# A helical minibinder against an IDEAL domain protein

The target is an IDEAL domain-containing protein from Bacillota, and the sequence shown may be just one domain of it. The binder is a 64-residue minibinder.

Target sequence: MFNQQEYINSFIRDNYKTIKLRIRNDNKLIMNKLSKVDNINRYLTNLILNDIYANRSYNYINNDVQIDFELSNTMKDLVDKAEEADLLGDYGLYMNIADAIDSQAKKETTNHLISETEWKKLVRRYTL

Starting binder: DIIDEFLEYLKREGFDAIISARLFRKFVRKAAEGLSPEEKNDFYREAHIKFKKFLKEEEEAEEQ

A model of the two together, with the target as the first chain:
């Protein structure tokens, strides 16, 4: 008999390290920030990775190109995948997704869904 | 240093960001041939950092 809960618990145990955080619930700055994050594990993992790379004497590139226009559902999915690849440190995957973002943006520009300026913003933000 | 040389080439040619990114990805894939998987990802990471800096510098130069 398959027990979905036992399967999920075993998978997590075999593939993840669990760390407990205790945060004071009266710390409104932290509680407000965490309430707006849709994936706390991904958010914290990214913060830790950024700290690790800052200590390796790399020139950190501030990625300040702002995506200030509505993204199609297809483009949102690609952007989410690029952000995840960056979090994982898989820059071969990131480069492949950057190609896909460029191709999708060209298609959307051709179909008048976004402008050439918006296409360039996507390429400048998601590149390798 | 091969990445720096290619970025100098892109700067001299003056390609826009879309063309530069396409050429750079092609260059990076070609330059990484023969590297082990670990070496490839290290090379891709260095390329990523350097190219984002290149694009930021090009954007600032366009503002004169």
């Amino acid at each position: 008999m398959f027990n979905q809960q036992e399967y999920i618990n075993s998978f997590i145990r075999d593939n993840y390290k669990t760390i407990k955080l205790r945060i004071r619930n009266d710390n409104k700055l932290i509680m407000n920030k965490l309430s707006k994050v849709d994936n706390i594990n991904r958010y914290l993992t990214n913060l830790i990775l950024n700290d690790i790379y800052a200590n390796r004497s790399y020139n950190y590139i501030n990625n300040d190109v702002q995506i200030d226009f509505e993204l199609s559902n297809t483009m949102k999915d690609l952007v989410d995948k690029a952000e995840e690849a960056d979090l994982l440190g898989d820059y071969g995957l990131y480069m492949n997704i950057a190609d896909a973002i460029d191709s999708q943006a060209k298609k959307e520009t051709t179909n008048h869904l976004i402008s050439e300026t918006e296409w360039k913003k996507l390429v400048r933000r998601y590149t390798l | 240093d091969i990445i720096d040389e290619f970025l100098e080439y892109l700067k001299r040619e003056g390609f826009d960001a879309i063309i530069s990114a396409r050429l750079f990805r092609k260059f990076v894939r070609k330059a990484a041939e023969g590297l082990s998987p670990e070496e490839k990802n290290d090379f891709y990471r260095e390329a990523h950092i350097k190219f984002k800096k290149f694009l930021k510098e090009e954007e600032e130069a366009e503002e004169q």

The site includes a target helix carrying Y91, M95, D99 and D102, another carrying W119 to R124, the tail at T127 and L128, and a loop from Y58 to N63. The binder meets it with helices 2 and 3.

All structures and outcomes here come from a structure prediction model rather than measurement, so real binding may differ. Each variant is built on the running best and compared with it.

## Helix 2 and the binder's C-terminus

I18->V has lower predicted affinity than the starting design. Binder I18, on helix 2, rests against target W119, K120 and V123, and the shorter valine no longer reaches K120. Binder I49 and K52 also lose their packing on the target loop. The patch seems to need isoleucine's reach, and I18 stays.

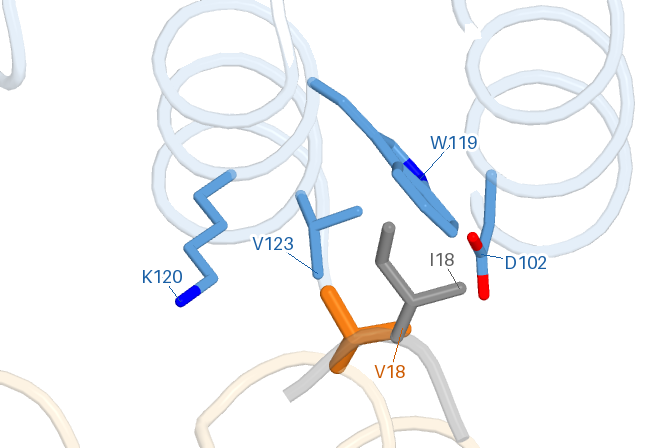
I18->V beside target W119, K120 and V123, with the old side chain in gray, the new one in orange and target residues in blue. The close-ups each come from a single predicted structure, whose polar contacts are dashed; the text goes by what most predictions agree on, which may be fewer bonds.

With E63->A, the prediction is about level. Neither side chain makes a steady target contact from this end of helix 3. Binder R45 comes away from target Y53 at no evident cost, and the mutation is not kept.

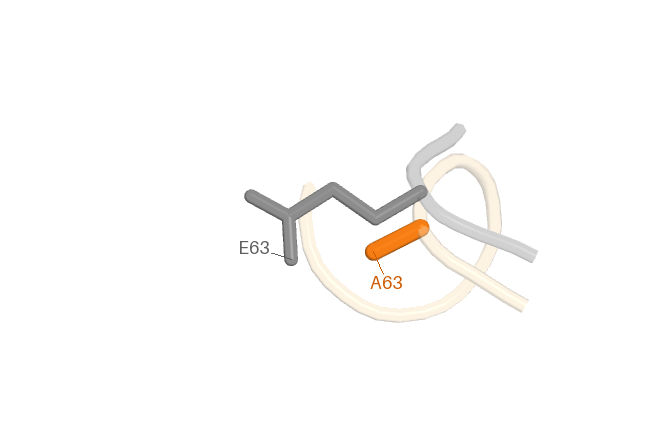
E63->A, with the old binder laid onto the new pose and no target residue near enough to draw.

V28->L leaves predicted affinity essentially unchanged. Binder V28 on helix 2 touches target M95, and leucine keeps that contact while extending to target L128. There appears to be room for the larger side chain but no reward for it, so valine remains.

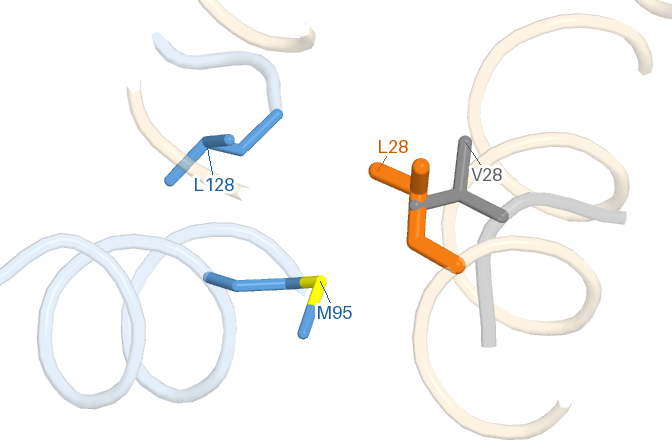
V28->L with target M95 and L128.

A17->Y/R25->M comes out far behind, and the model cannot place the binder with confidence. In the starting design, binder A17 sits against target R124, while binder R25 lies along target M95 and A98 and forms salt bridges with D99 and D102. Methionine cannot pair with those acids, and tyrosine may be too bulky, but their effects cannot be separated. The starting design remains the running best.

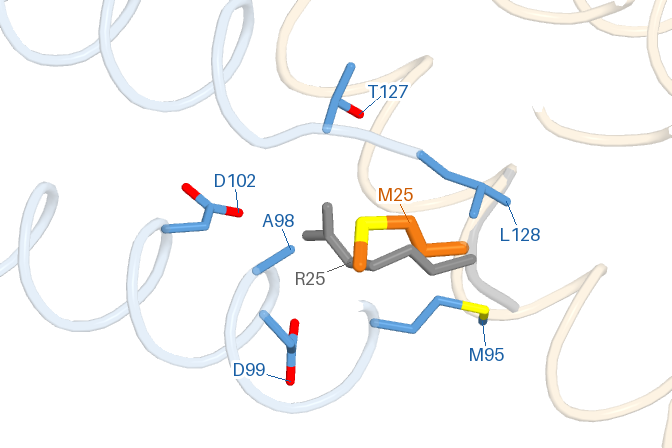
R25->M with target M95, A98, D99 and D102.

## Around target R124 and the tail

K52->T comes out ahead in the prediction. The lysine on helix 3 packs against target I61 and hydrogen-bonds to the backbone of target R125, whereas threonine sits against target N63. Further along, binder L55 gains packing on target R124 and binder E59 forms a salt bridge with it. The shorter side chain may let this end of the helix settle against R124. This variant becomes the running best.

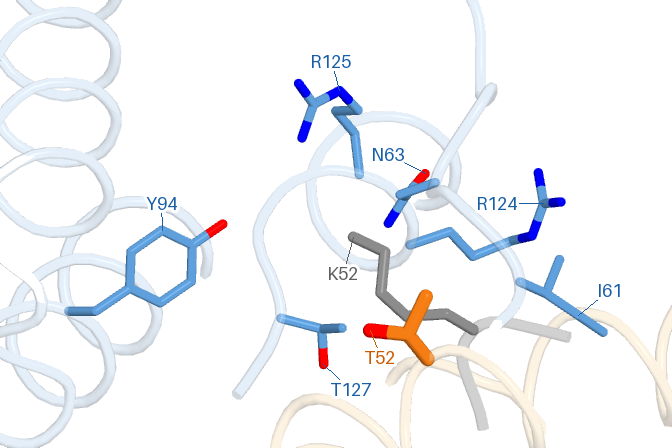
K52->T with target I61, N63, R124 and R125.

Predicted affinity is higher again with A17->V, which is carried forward. Alanine touches only target R124, while valine also reaches target K120. Lysine and arginine have long nonpolar stems, and a modestly larger hydrophobic group plausibly covers them better. Binder H48 also gains a hydrogen bond to the backbone of target L128, although binder I18 loses touch with target V123.

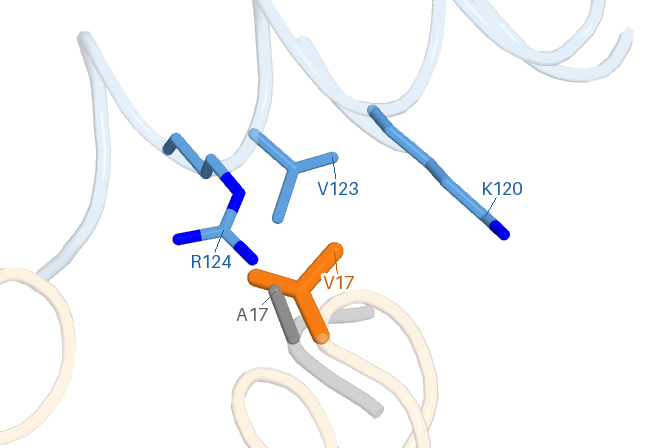
A17->V with target K120, V123 and R124.

F24->M/T52->N comes out ahead too. On helix 2, methionine packs against target L128 as phenylalanine did. Binder T52, by now resting on target I61 and N63, gives way to an amide that hydrogen-bonds to target N63 and T127. Binder R25 gains a hydrogen bond to the T127 backbone, while binder L55 loses its T127 contact and its backbone bond to R124. The new polar links may help, but neither mutation is tested alone. Both enter the running best.

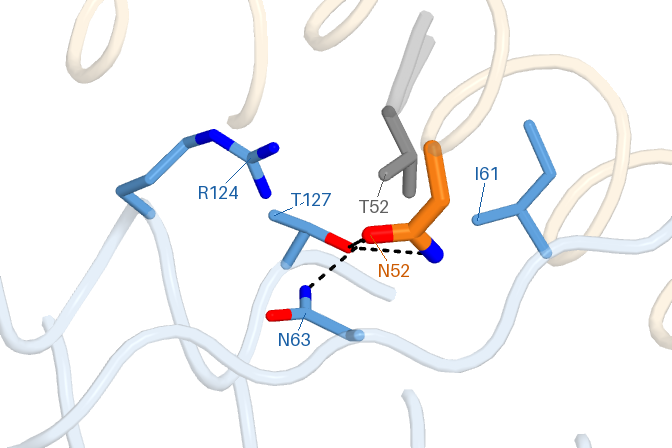
T52->N with target I61, N63, R124 and T127.

I18->N/K53->D falls far behind in the prediction. Binder N18 still touches target W119, K120 and V123, but brings a polar amide to a largely nonpolar patch. Binder K53 on helix 3 only grazes target N59, and aspartate has no steady partner. Binder N41 also loses its hydrogen bonds to the backbone of target G89 and Y91. The mismatch at position 18 is a plausible cause, though not isolated, and neither mutation is kept.

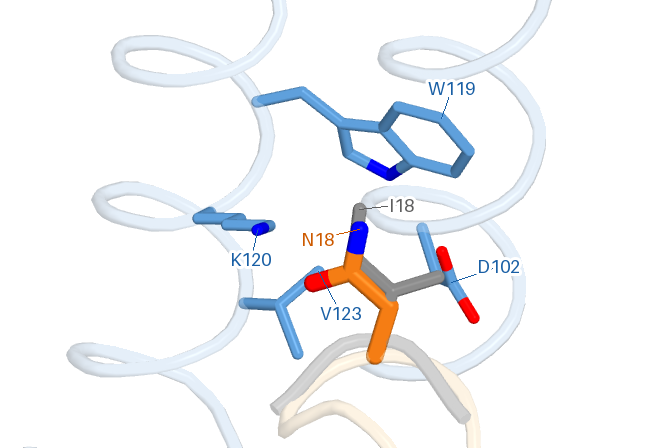
I18->N with target W119, K120 and V123.

## Helix 3 and the target's tyrosines

For V17->D/H48->M, predicted affinity is much lower. Binder D17 forms a salt bridge with target R124 but gives up valine's contact with K120. Binder H48 packs among target Y91, Y94 and L128; methionine keeps these neighbors and adds I61, but cannot make histidine's hydrogen bond to the L128 backbone. Either loss could matter, and the new salt bridge does not rescue the pair, which is set aside.

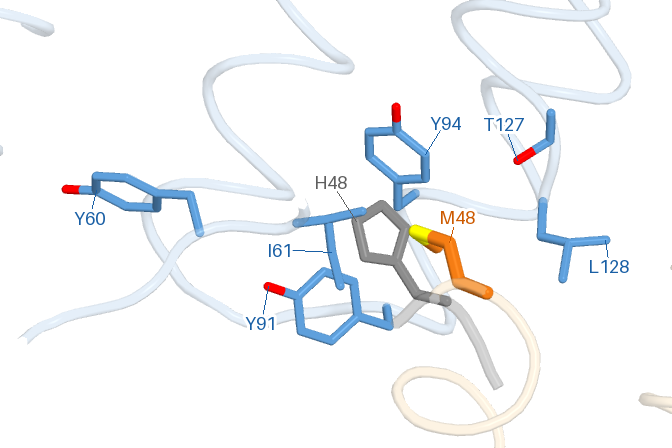
H48->M with target I61, Y91, Y94 and L128.

H48->N on its own also comes out far behind. Asparagine still touches target Y91 but turns to Y60, packing on it and bonding to its backbone, and loses Y94 and L128. Taken with the methionine variant, this suggests that histidine suits the position by combining a ring that packs against tyrosines with a polar group that reaches the target's tail. H48 stays.

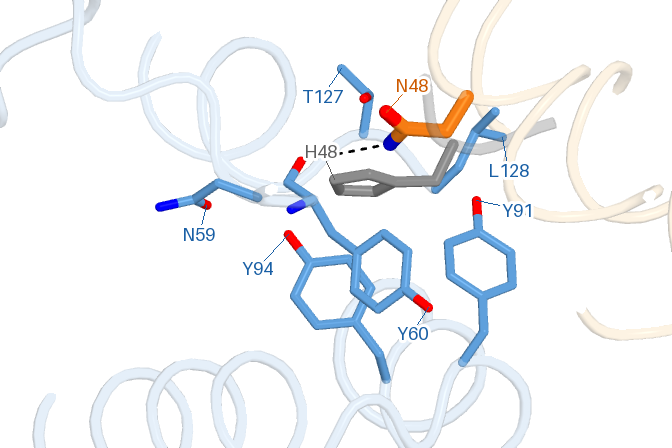
H48->N with target Y60, Y91, Y94 and L128.

Y44->F lowers predicted affinity. Binder Y44 lies across target Y91, G92 and M95, while phenylalanine retains only Y91. Nearby, binder N41 loses its backbone partners and binder R45 leaves target Y91. No hydrogen bond to the target is seen for the hydroxyl, so it may act by filling space or positioning the ring. Tyrosine is retained.

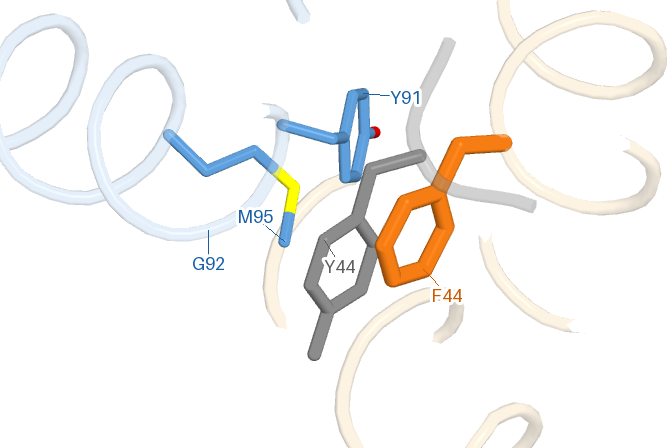
Y44->F with target Y91, G92 and M95.

## Helix 2 and the binder's loops

I18->N/V28->F has much lower predicted affinity and is not kept. Binder N18 touches target W119 and V123 but misses K120. Binder F28 loses valine's packing on target M95 and only brushes L128, so the ring may be too large to sit where valine or leucine does. Both variants containing N18 fare badly, though each carries a second mutation that could contribute.

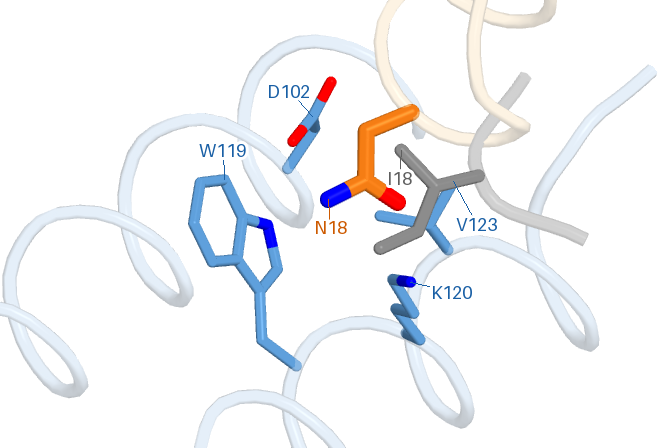
I18->N with target W119, K120 and V123.

D1->S makes no appreciable difference in the prediction. The binder's first residue has no steady target contact as either aspartate or serine, and the running best is unchanged.

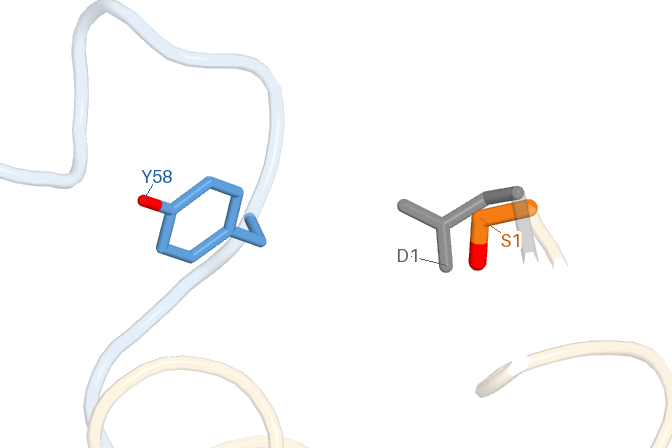
D1->S with target Y58.

E33->K also comes out about even. This binder loop position does not engage the target with either charge, which probably explains why the reversal is tolerated. Binder N41 gains packing on target Y91 without evident benefit, and E33 stays.

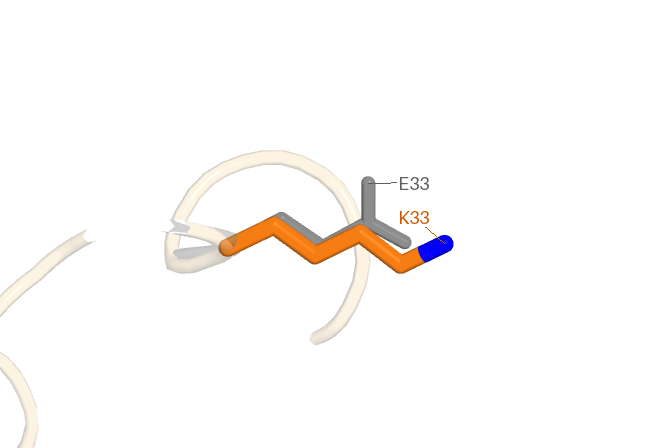
E33->K, with no target residue close enough to draw.

## The central target helix and the edge near K120

R29->K comes out behind in the prediction. Like arginine, lysine at this helix 2 position packs on target M95, hydrogen-bonds to N96 and forms a salt bridge with D99, so its own contacts do not explain the result. Binder N41 does lose its bonds to target G89 and Y91, and arginine's broader charged group may hold the pose better. R29 is retained.

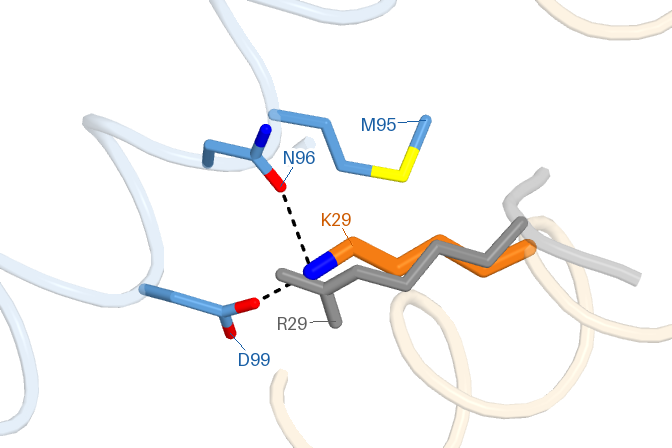
R29->K with target M95, N96 and D99.

Predicted affinity is lower for V28->E. Glutamate still touches target M95, but the pose shifts, and binder M24 and R25 lose their packing on target L128. A carboxylate is probably unwelcome in this nonpolar spot, where leucine is tolerated. The running best keeps valine.

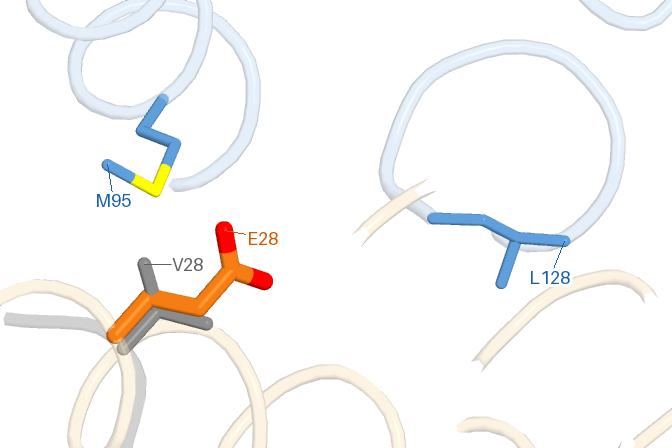
V28->E with target M95 and L128.

D16->T comes out far behind. Binder D16, in the loop before helix 2, makes only a glancing contact with target K120, and threonine has no steady contact, which hardly accounts for so large a drop. Further away, binder N41 loses its backbone bonds and binder H48 leaves target Y94. Aspartate often caps the start of a helix and could also be drawn to K120, but either role is conjecture. D16 stays.

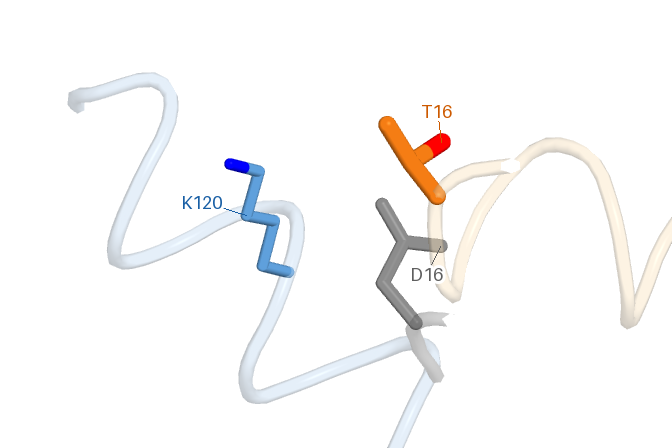
D16->T with target K120.

With R25->K, predicted affinity is much lower. Binder R25 packs on target M95, A98, D99 and L128, pairs with D99 and D102, and hydrogen-bonds to the T127 backbone. Lysine keeps the D99 salt bridge but loses A98, D102 and T127. Arginine's branched head can apparently tie the target's acidic helix to its tail in a way that a single amine cannot, and the mutation is not kept.

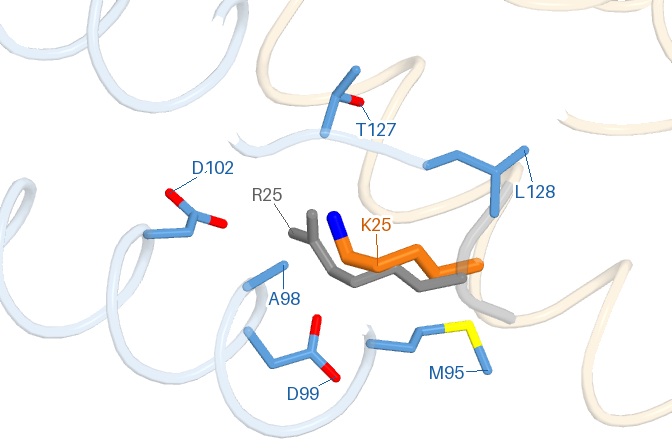
R25->K with target M95, A98, D99, D102, T127 and L128.

## What this target wants from a binder

The overall best design carries A17->V/F24->M/K52->N. Its predicted affinity is much higher than that of the starting design, and its interface is modelled with confidence.

Final binder: DIIDEFLEYLKREGFDVIISARLMRKFVRKAAEGLSPEEKNDFYREAHIKFNKFLKEEEEAEEQ

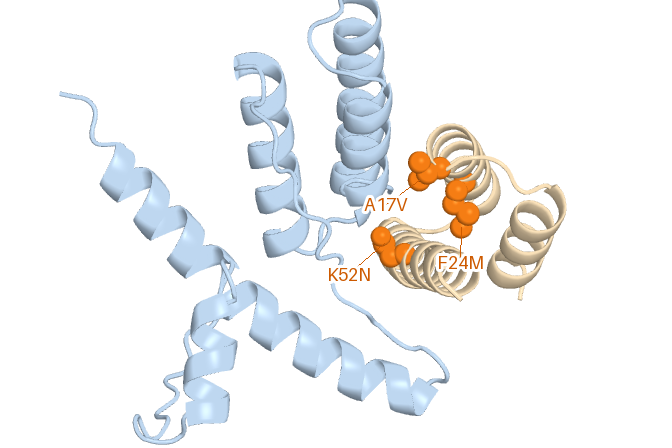
The final complex, with the target in pale blue, the binder in pale orange and the side chains that differ from the start as orange spheres.

On binder helix 2, the predictions favor arginine at 25 and 29, facing the target's acidic patch at D99 and D102. Lysine falls short at both, especially at 25. They also favor aliphatic side chains: valine at 17 against target K120 and R124, isoleucine at 18 against W119, K120 and V123, and valine or leucine at 28 against M95. Methionine at 24 covers target L128, though its separate contribution is unknown.

On helix 3, the predictions favor tyrosine at 44 over target Y91, G92 and M95, and histidine at 48 between the target's tyrosines and its tail. Position 52 does better with a short polar side chain near target N63 than with lysine. Binder L55 and E59 flank target R124, and the backbone hydrogen bonds from binder N41 to target G89 and Y91 vanish in several poorer variants, although none of these three residues is mutated directly.

The predictions argue against shortening I18, placing an acid at 28, removing the hydroxyl of Y44, or replacing H48 with asparagine. Binder D16 is also best left alone despite its faint contact. Polar residues at 17 or 18 and large rings at 17 or 28 are suspect, but appear only in paired mutations. The substitutions tried at binder positions 1, 33 and 63, which lack steady target contacts, leave predicted affinity about the same.